# Designing a nanobody against a Rouxiella aceris monooxygenase

The target is a protein from Rouxiella aceris annotated as an antibiotic biosynthesis monooxygenase, and the sequence here may be one domain of it.

Target sequence: MEVRIVAPLTVKPEFVEEVTQTLLTIVAASREELGCLQYDLHREIGSSNSFIFYERWRSEEAVAQHEDTEHFKHFVSQLEGKLEKIEIKKMKVLA

The binder is a 112-residue nanobody, numbered sequentially rather than by an antibody scheme.

Starting nanobody: EVQLVESGGGLVQAGGSLRLSCVASGITYDMNNNAWYRQPPGNERDWVATILRDLQVPADSVKGRFTVSRDNAKNTLYLQMNSLEPEDTATYYCWDLREDIWGQGTLVTVSS

This is the structural model for those sequences.
Amino acid sequence: MEVRIVAPLTVKPEFVEEVTQTLLTIVAASREELGCLQYDLHREIGSSNSFIFYERWRSEEAVAQHEDTEHFKHFVSQLEGKLEKIEIKKMKVLA
Amino acid sequence: EVQLVESGGGLVQAGGSLRLSCVASGITYDMNNNAWYRQPPGNERDWVATILRDLQVPADSVKGRFTVSRDNAKNTLYLQMNSLEPEDTATYYCWDLREDIWGQGTLVTVSS
Repeated sequence: MEVRIVAPLTVKPEFVEEVTQTLLTIVAASREELGCLQYDLHREIGSSNSFIFYERWRSEEAVAQHEDTEHFKHFVSQLEGKLEKIEIKKMKVLA
Repeated sequence: EVQLVESGGGLVQAGGSLRLSCVASGITYDMNNNAWYRQPPGNERDWVATILRDLQVPADSVKGRFTVSRDNAKNTLYLQMNSLEPEDTATYYCWDLREDIWGQGTLVTVSS
């Protein structure tokens, strides 16, 4: 079953440039995973430091595999101390 | 079937501390990606903190007072709450990303 994820995050202002590069890197790496159907990074309109990932994965197993990749582990390690907020929301399609 | 059970809630005076536990049963994987949420009486559920592997991100309202940790040998996620304020009164829930499941919640009441 396809899994859809929305992951909003807010970056501490002093780290926005640095973290933006980190976010762009995970996008490129994630899009190369066989289980990845879509992986898009957005910046919220009207904000300099709030971003949203929109992700589509082939299955729950694909998400679990993504979380175990070296690029995901590296991504997480690079964010230490640099975020004000991060949430992950799994979604079902209703319409 | 994976289940999450929160415990450790109760009545505490302002300035006090509590440690909440979230124990996973039926789990066949390490708890790596989790969150704590809370629902104040009569209000919407609010985000409290996220833990992704070793990354911990608390909400601004609890930063410096609450700490998230876990012990995968016990399949347990913890929320250490210090310097509690009456505004922290809520039912606290843990969430597991992988199974997309919530615990039943544990009530924390902070008296002035």

The site has a helical side, including the target's Glu67, Asp68, Phe72, Lys73, Val76 and Leu79, and a strand running from Glu84 to Lys90. The nanobody's CDR2 loop spans the two, while CDR3 and several framework residues meet the strand.

All structures and binding outcomes here are computed predictions, with nothing measured. Each trial alters the current lead, the best nanobody so far, and is compared with it.

## Trial 1: Thr50Glu

Thr50, in CDR2, rests against the target's Ile86 and hydrogen-bonds to its backbone. Glutamate here is predicted to be very harmful, and the starting design stays in place. The model cannot dock the variant with confidence. Glutamate probably fails because it is longer, cannot donate a hydrogen bond as threonine does, and brings negative charge near the target's Glu87.

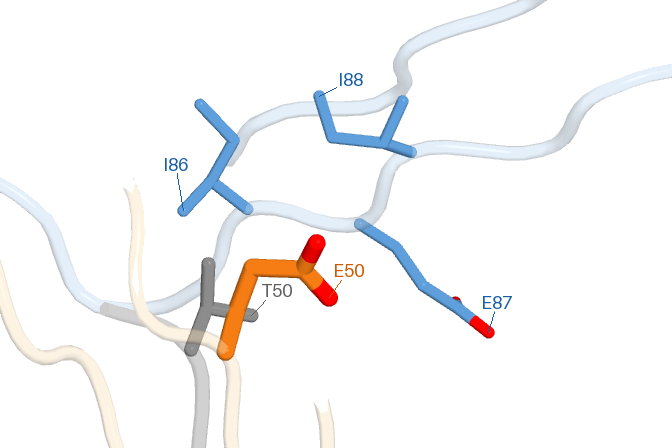
Thr50Glu beside Ile86, Glu87 and Ile88, with the old side chain in gray, the new one in orange and target residues in blue. Each close-up shows one of several predicted models, with close polar atoms joined by dashes; only those that persist from model to model count as bonds in the text.

## Trial 2: Leu97Asp

Leu97, in CDR3, lies against the target's Ile88 and Lys90, with a backbone hydrogen bond to the latter. By the model, the aspartate variant is far less likely to bind, so it is dropped. The backbone bond survives, but the packing goes, and the nanobody's Arg53 loses its salt bridge. Aspartate also sits near the target's Glu67, which suggests that repulsion has replaced a useful nonpolar contact.

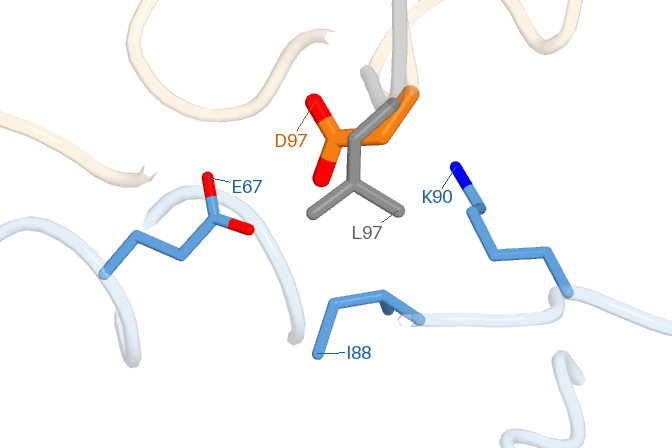
Leu97Asp with the target's Glu67, Ile88 and Lys90.

## Trial 3: Leu52Phe

Leu52, in CDR2, touches the target's Val76. Enlarging it to phenylalanine is predicted to be severely harmful, and leucine stays. No reliable complex emerges. Both side chains are hydrophobic, so the likely trouble is shape: a rigid ring may not fit where a branched chain does.

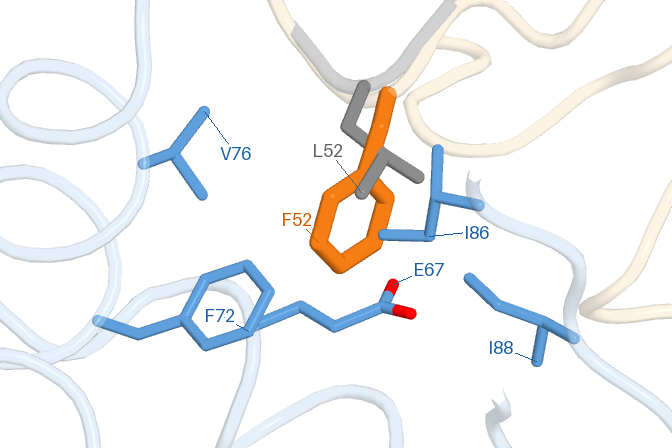
Leu52Phe among the target's Glu67, Phe72, Val76, Ile86 and Ile88.

## Trial 4: Leu55Lys

Leu55, also in CDR2, covers the target's Val76 and Leu79. With lysine there, the nanobody is much less likely to bind, by the model, and the change is discarded. Its position on the target becomes uncertain, plausibly because this greasy patch offers nothing to repay the cost of burying a charge.

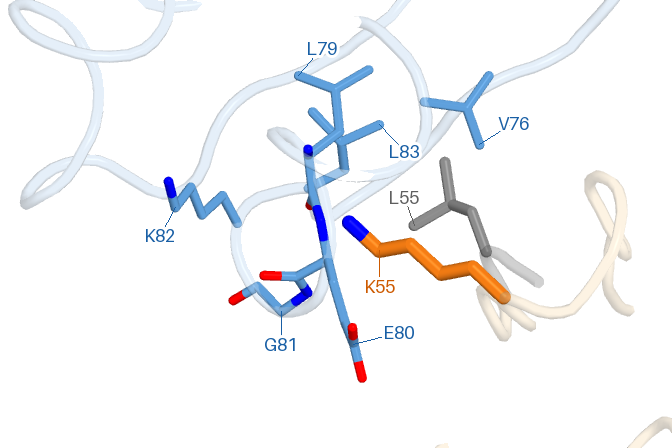
Leu55Lys laid onto the earlier design's pose, near the target's Val76, Leu79, Glu80 and Leu83.

## Trial 5: Val57Ile

Val57, in CDR2, sits against the target's Leu83, Lys85 and Ile86. Isoleucine adds just one carbon, yet it is predicted to be very harmful and is not kept. It touches the same residues, so the contacts do not explain the result. A space too tight for the extra carbon is one possibility.

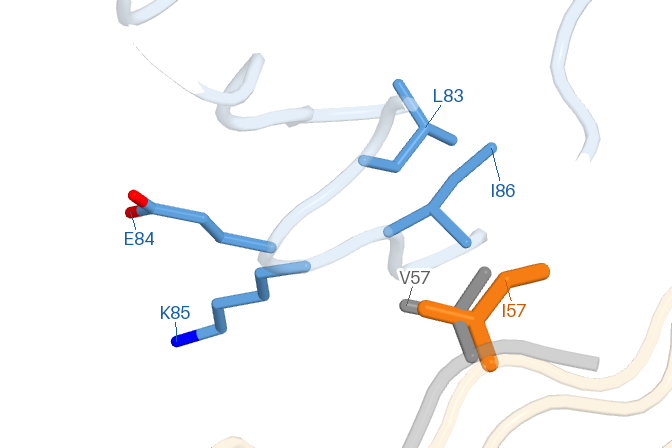
Val57Ile beside the target's Leu83, Glu84, Lys85 and Ile86.

## Trial 6: Arg53Tyr

Arg53, in CDR2, forms a salt bridge with the target's Asp68 and a hydrogen bond to the Glu67 backbone. It also lies along Phe72 and Lys73, close to the lysine's positive charge. Tyrosine is predicted to be helpful, and this variant becomes the current lead.

The backbone bond and the packing remain, while both the salt bridge and the repulsion disappear. Elsewhere, the nanobody's Asn33 loses its bond to Glu67, and its Asp60 no longer sits near the target's Glu84. A neutral ring probably suits this mix of aromatic surface and opposing charges better than arginine does.

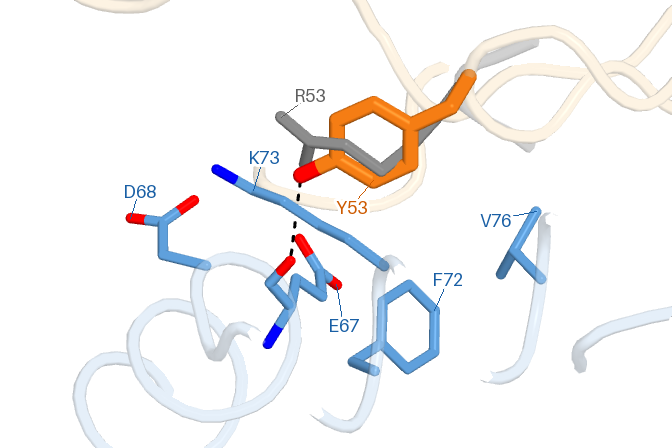
Arg53Tyr with the target's Glu67, Asp68, Phe72, Lys73 and Val76.

## Trial 7: Pro58Tyr and Leu97Phe

Pro58, in CDR2, only grazes the target's Glu84, while Leu97 now touches Glu67, Ile88 and Lys90. The double variant is more likely to bind, by the model, and takes over as the current lead.

Tyr58 stays peripheral, but Phe97 keeps leucine's contacts and also reaches the target's Ile5 and Val63. The nanobody's Asn33 regains its bond, and Leu52 trades the target's Ile88 for Phe72. Fuller coverage of nonpolar surface by Phe97 is a plausible explanation, though this trial alone cannot separate the changes.

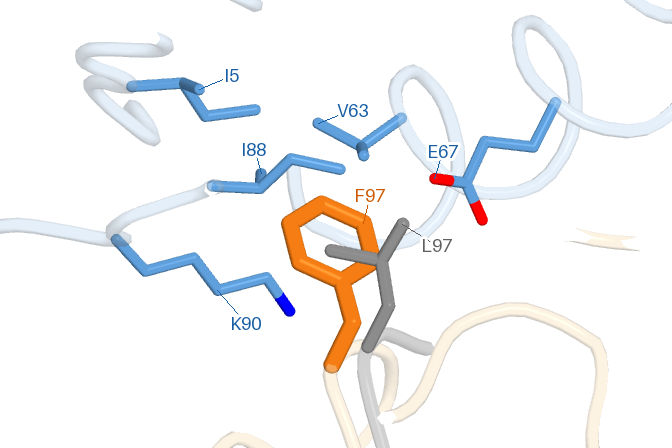
Leu97Phe among the target's Ile5, Val63, Glu67, Ile88 and Lys90.

## Trial 8: Val57Leu

In the current lead, Val57 contacts the target from Leu83 through Ile86. Leucine is predicted to be strongly harmful, so valine remains. The model finds no convincing arrangement for the complex. Both isoleucine and leucine have now fared badly, which points to a size limit.

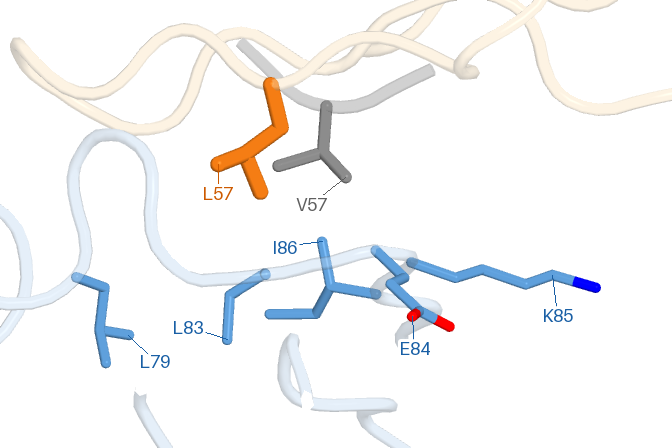
Val57Leu with the target's Leu79 and Leu83 through Ile86.

## Trial 9: Leu52Tyr and Tyr53Phe

Leu52 touches the target's Phe72 and Val76, while Tyr53 meets Phe72 and Lys73 and bonds to the Glu67 backbone. Together, these changes leave the nanobody far less likely to bind, by the model, and neither is kept.

Tyr52 swaps Val76 for Ile88, and Phe53, lacking a hydroxyl, loses the hydrogen bond. The nanobody's Asn33, Leu55 and Trp95 lose contacts too. A ring at 52 may again be the problem, but the missing hydroxyl could also matter.

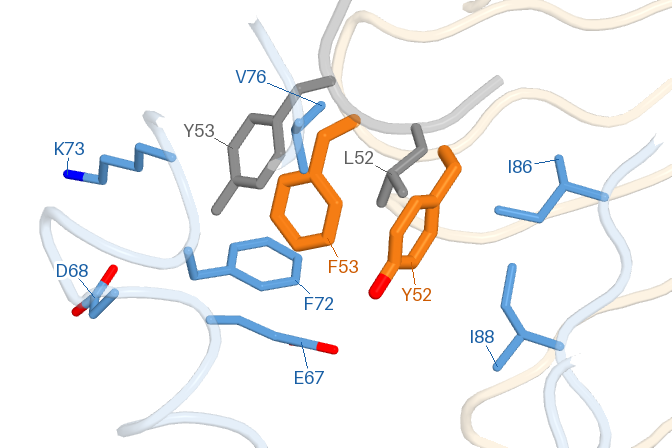
Leu52Tyr and Tyr53Phe near the target's Glu67, Phe72, Lys73, Val76 and Ile88.

## Trial 10: Asn33Ile and Arg98Glu

Asn33, in CDR1, hydrogen-bonds to the target's Glu67, and Arg98, in CDR3, makes a backbone bond to Lys90. The pair is predicted to be harmless but no improvement, so the current lead stands. Ile33 only brushes Glu67 and Ile88, and the nanobody's Tyr53 shifts its bond off the Glu67 backbone. Glu98 keeps the bond to Lys90, which may be why reversing the charge is tolerated.

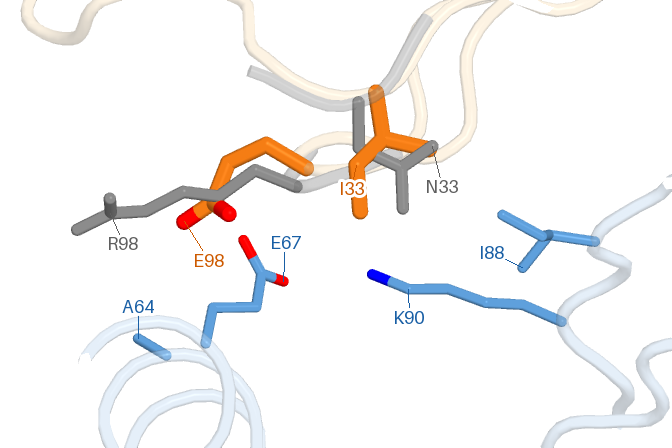
Asn33Ile and Arg98Glu with the target's Ala64, Glu67, Ile88 and Lys90.

## Trial 11: Trp95Val and Phe97Asn

Trp95, in CDR3, leans on the target's Ile88, and Phe97 spans Ile5, Val63, Glu67, Ile88 and Lys90. Replacing both rings is predicted to be very harmful, and the variant is set aside. Val95 has no lasting contact, while Asn97 retains only Ile88 and loses the backbone bond to Lys90. Lost hydrophobic coverage is the likely cause, though each change's share is unknown.

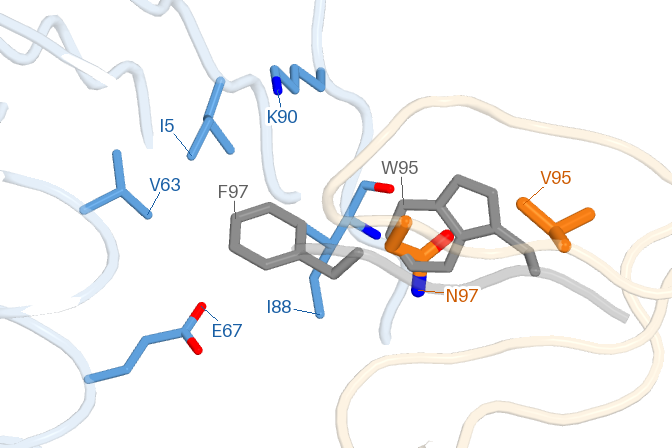
Trp95Val and Phe97Asn near the target's Ile5, Val63, Glu67, Ile88 and Lys90.

## Trial 12: Asn33Ile

Here only Asn33, with its hydrogen bond to the target's Glu67, is replaced. By the model, the variant is about as likely to bind as the current lead, which stays. Ile33 settles against Glu67 and Phe72, and the nanobody's Arg98 gains a salt bridge to Glu67. The asparagine's bond appears replaceable.

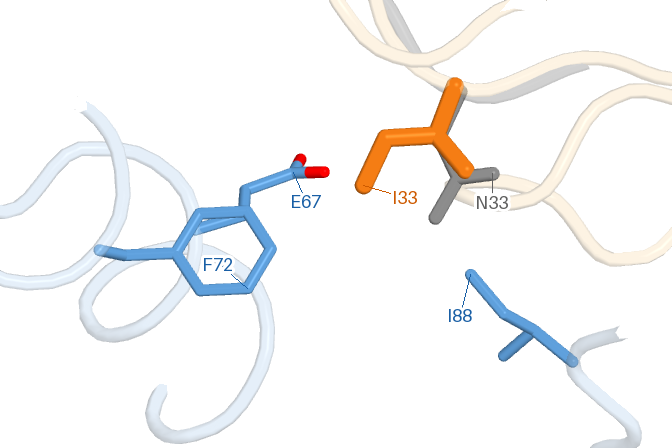
Asn33Ile beside the target's Glu67, Phe72 and Ile88.

## Trial 13: Asn32Ile

Asn32, in CDR1, makes glancing contact with the target's Glu67 and Asp68. Isoleucine is predicted to be harmless, with no gain to carry forward. It rests against Glu67, but a nonpolar group probably earns little at this acidic edge.

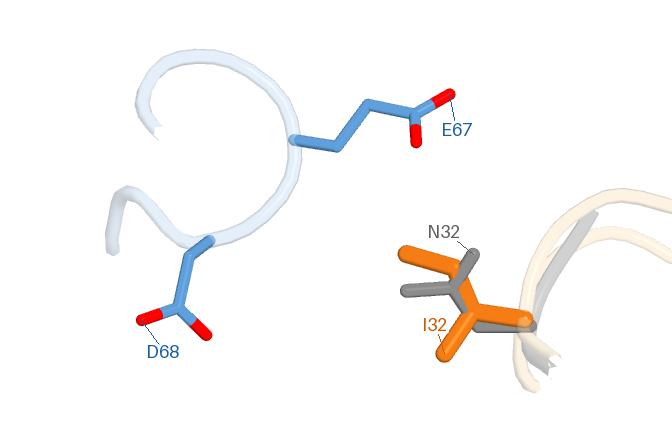
Asn32Ile next to the target's Glu67 and Asp68.

## Trial 14: Gln56Lys

Gln56 lies in CDR2 but makes no consistent contact with the target. Lysine leaves the predicted chance of binding about the same and is not adopted. It finds no partner either, so its charge presumably stays in solvent.

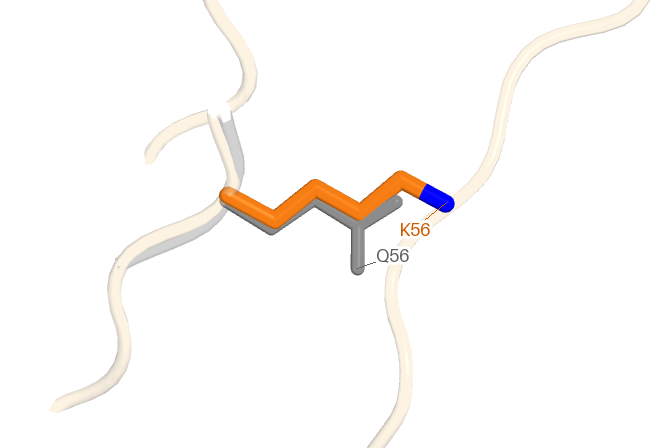
Gln56Lys, with no target residue close enough to draw.

## Trial 15: Leu55Arg

Leu55 still covers the target's Val76 and Leu79. For arginine, the prediction is a very harmful change, and leucine is retained. As with lysine, the model cannot place the nanobody reliably, strengthening the inference that this patch rejects positive charge.

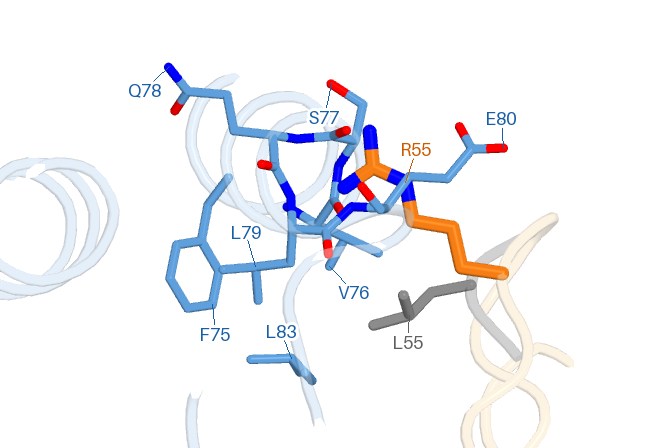
Leu55Arg laid onto the earlier design's pose, near the target's Phe75, Val76, Leu79, Glu80 and Leu83.

## Trial 16: Tyr58Pro

Tyr58 skims the target's Glu84, and this change restores the original proline. It is predicted to be harmless, and the current lead keeps tyrosine. Proline's contact is equally faint, though the nanobody's Asp60 moves near Glu84 again. Because Phe97 remains, this reversal points to Leu97Phe as the source of the gain in trial 7.

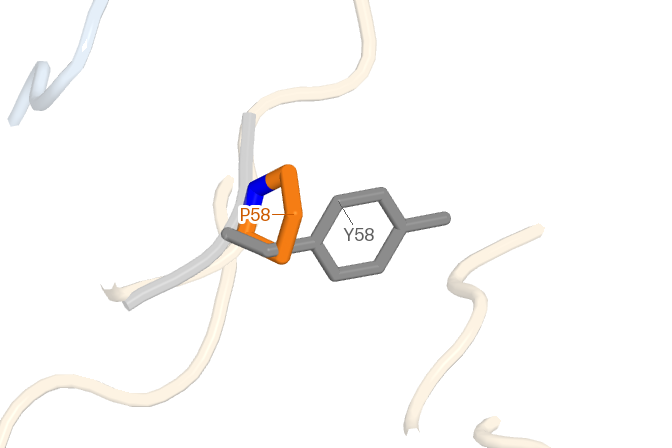
Tyr58Pro, with no target residue near enough to be shown.

## Trial 17: Val57Ala and Tyr58Asn

Val57 lies along the target's Leu83 through Ile86, with Tyr58 at the fringe by Glu84. This variant is less likely to bind, by the model, and is dropped. Ala57 reaches only Lys85, and Asn58 remains marginal. New contacts from the nanobody's Leu55 and Lys63 do not appear to compensate. Alanine probably underfills the space, although an effect of Asn58 cannot be excluded.

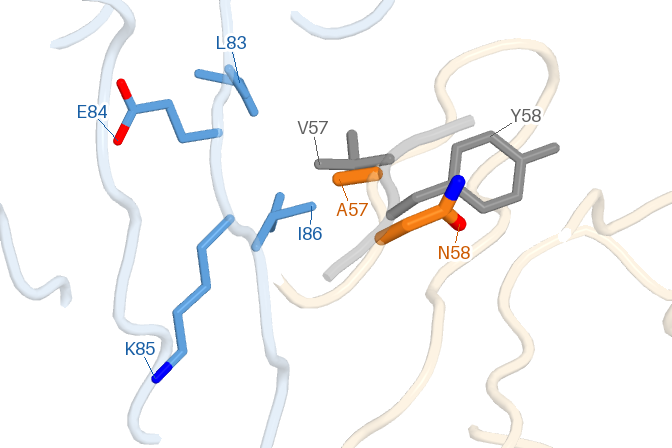
Val57Ala and Tyr58Asn with the target's Leu83, Glu84, Lys85 and Ile86.

## Trial 18: Asn33His and Leu55Met

Asn33 bonds to the target's Glu67, and Leu55 sits over Val76 and Leu79. The combination is predicted to be harmful, so the current lead is unchanged.

His33 touches Glu67 without the hydrogen bond, and Met55 extends its reach to the target's Glu80, Leu83 and Ile86. However, the nanobody's Phe97 loses Ile5, Val63 and Glu67. That loss may outweigh the added contacts, and either change could be responsible.

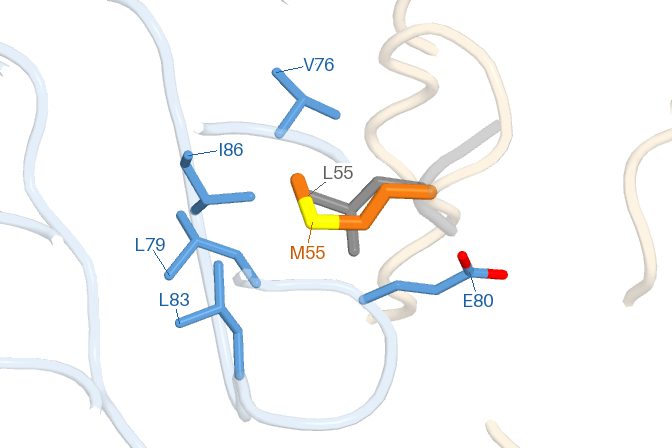
Leu55Met among the target's Val76, Leu79, Glu80, Leu83 and Ile86.

## The final design

The best design comes from trial 7 and carries Arg53Tyr, Pro58Tyr and Leu97Phe. By the model, it is more likely to bind than the starting nanobody, and its interface is predicted with confidence.

Final nanobody: EVQLVESGGGLVQAGGSLRLSCVASGITYDMNNNAWYRQPPGNERDWVATILYDLQVYADSVKGRFTVSRDNAKNTLYLQMNSLEPEDTATYYCWDFREDIWGQGTLVTVSS

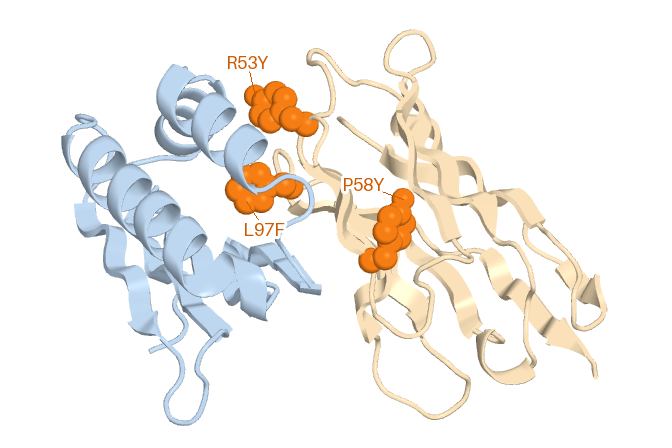
The whole final complex, with the target in pale blue, the nanobody in pale orange and side chains that differ from the start as orange spheres.

## What this target wants from a binder

The predictions favor aromatic residues at two nanobody positions. Tyrosine at 53 lies against the target's Phe72 and Lys73 while bonding to the Glu67 backbone, and phenylalanine at 97 covers Ile5, Val63 and Ile88.

In CDR2, they favor closely fitted side chains: threonine at 50 for the target's Ile86 backbone, leucines at 52 and 55 for the helical surface around Val76, and valine at 57 beside the strand. The nanobody's Tyr37, Trp47 and Trp95 also hold that strand, though none is tested alone. Positions 32, 33, 56, 58 and 98 look more forgiving, with no clear gain from the changes tried.

The changes to avoid, by the model, are acids at 50 or 97, positive charge at 55, rings at 52 and side chains larger than valine at 57. Shrinking 57 or removing both CDR3 rings also looks costly, although that evidence comes from paired changes.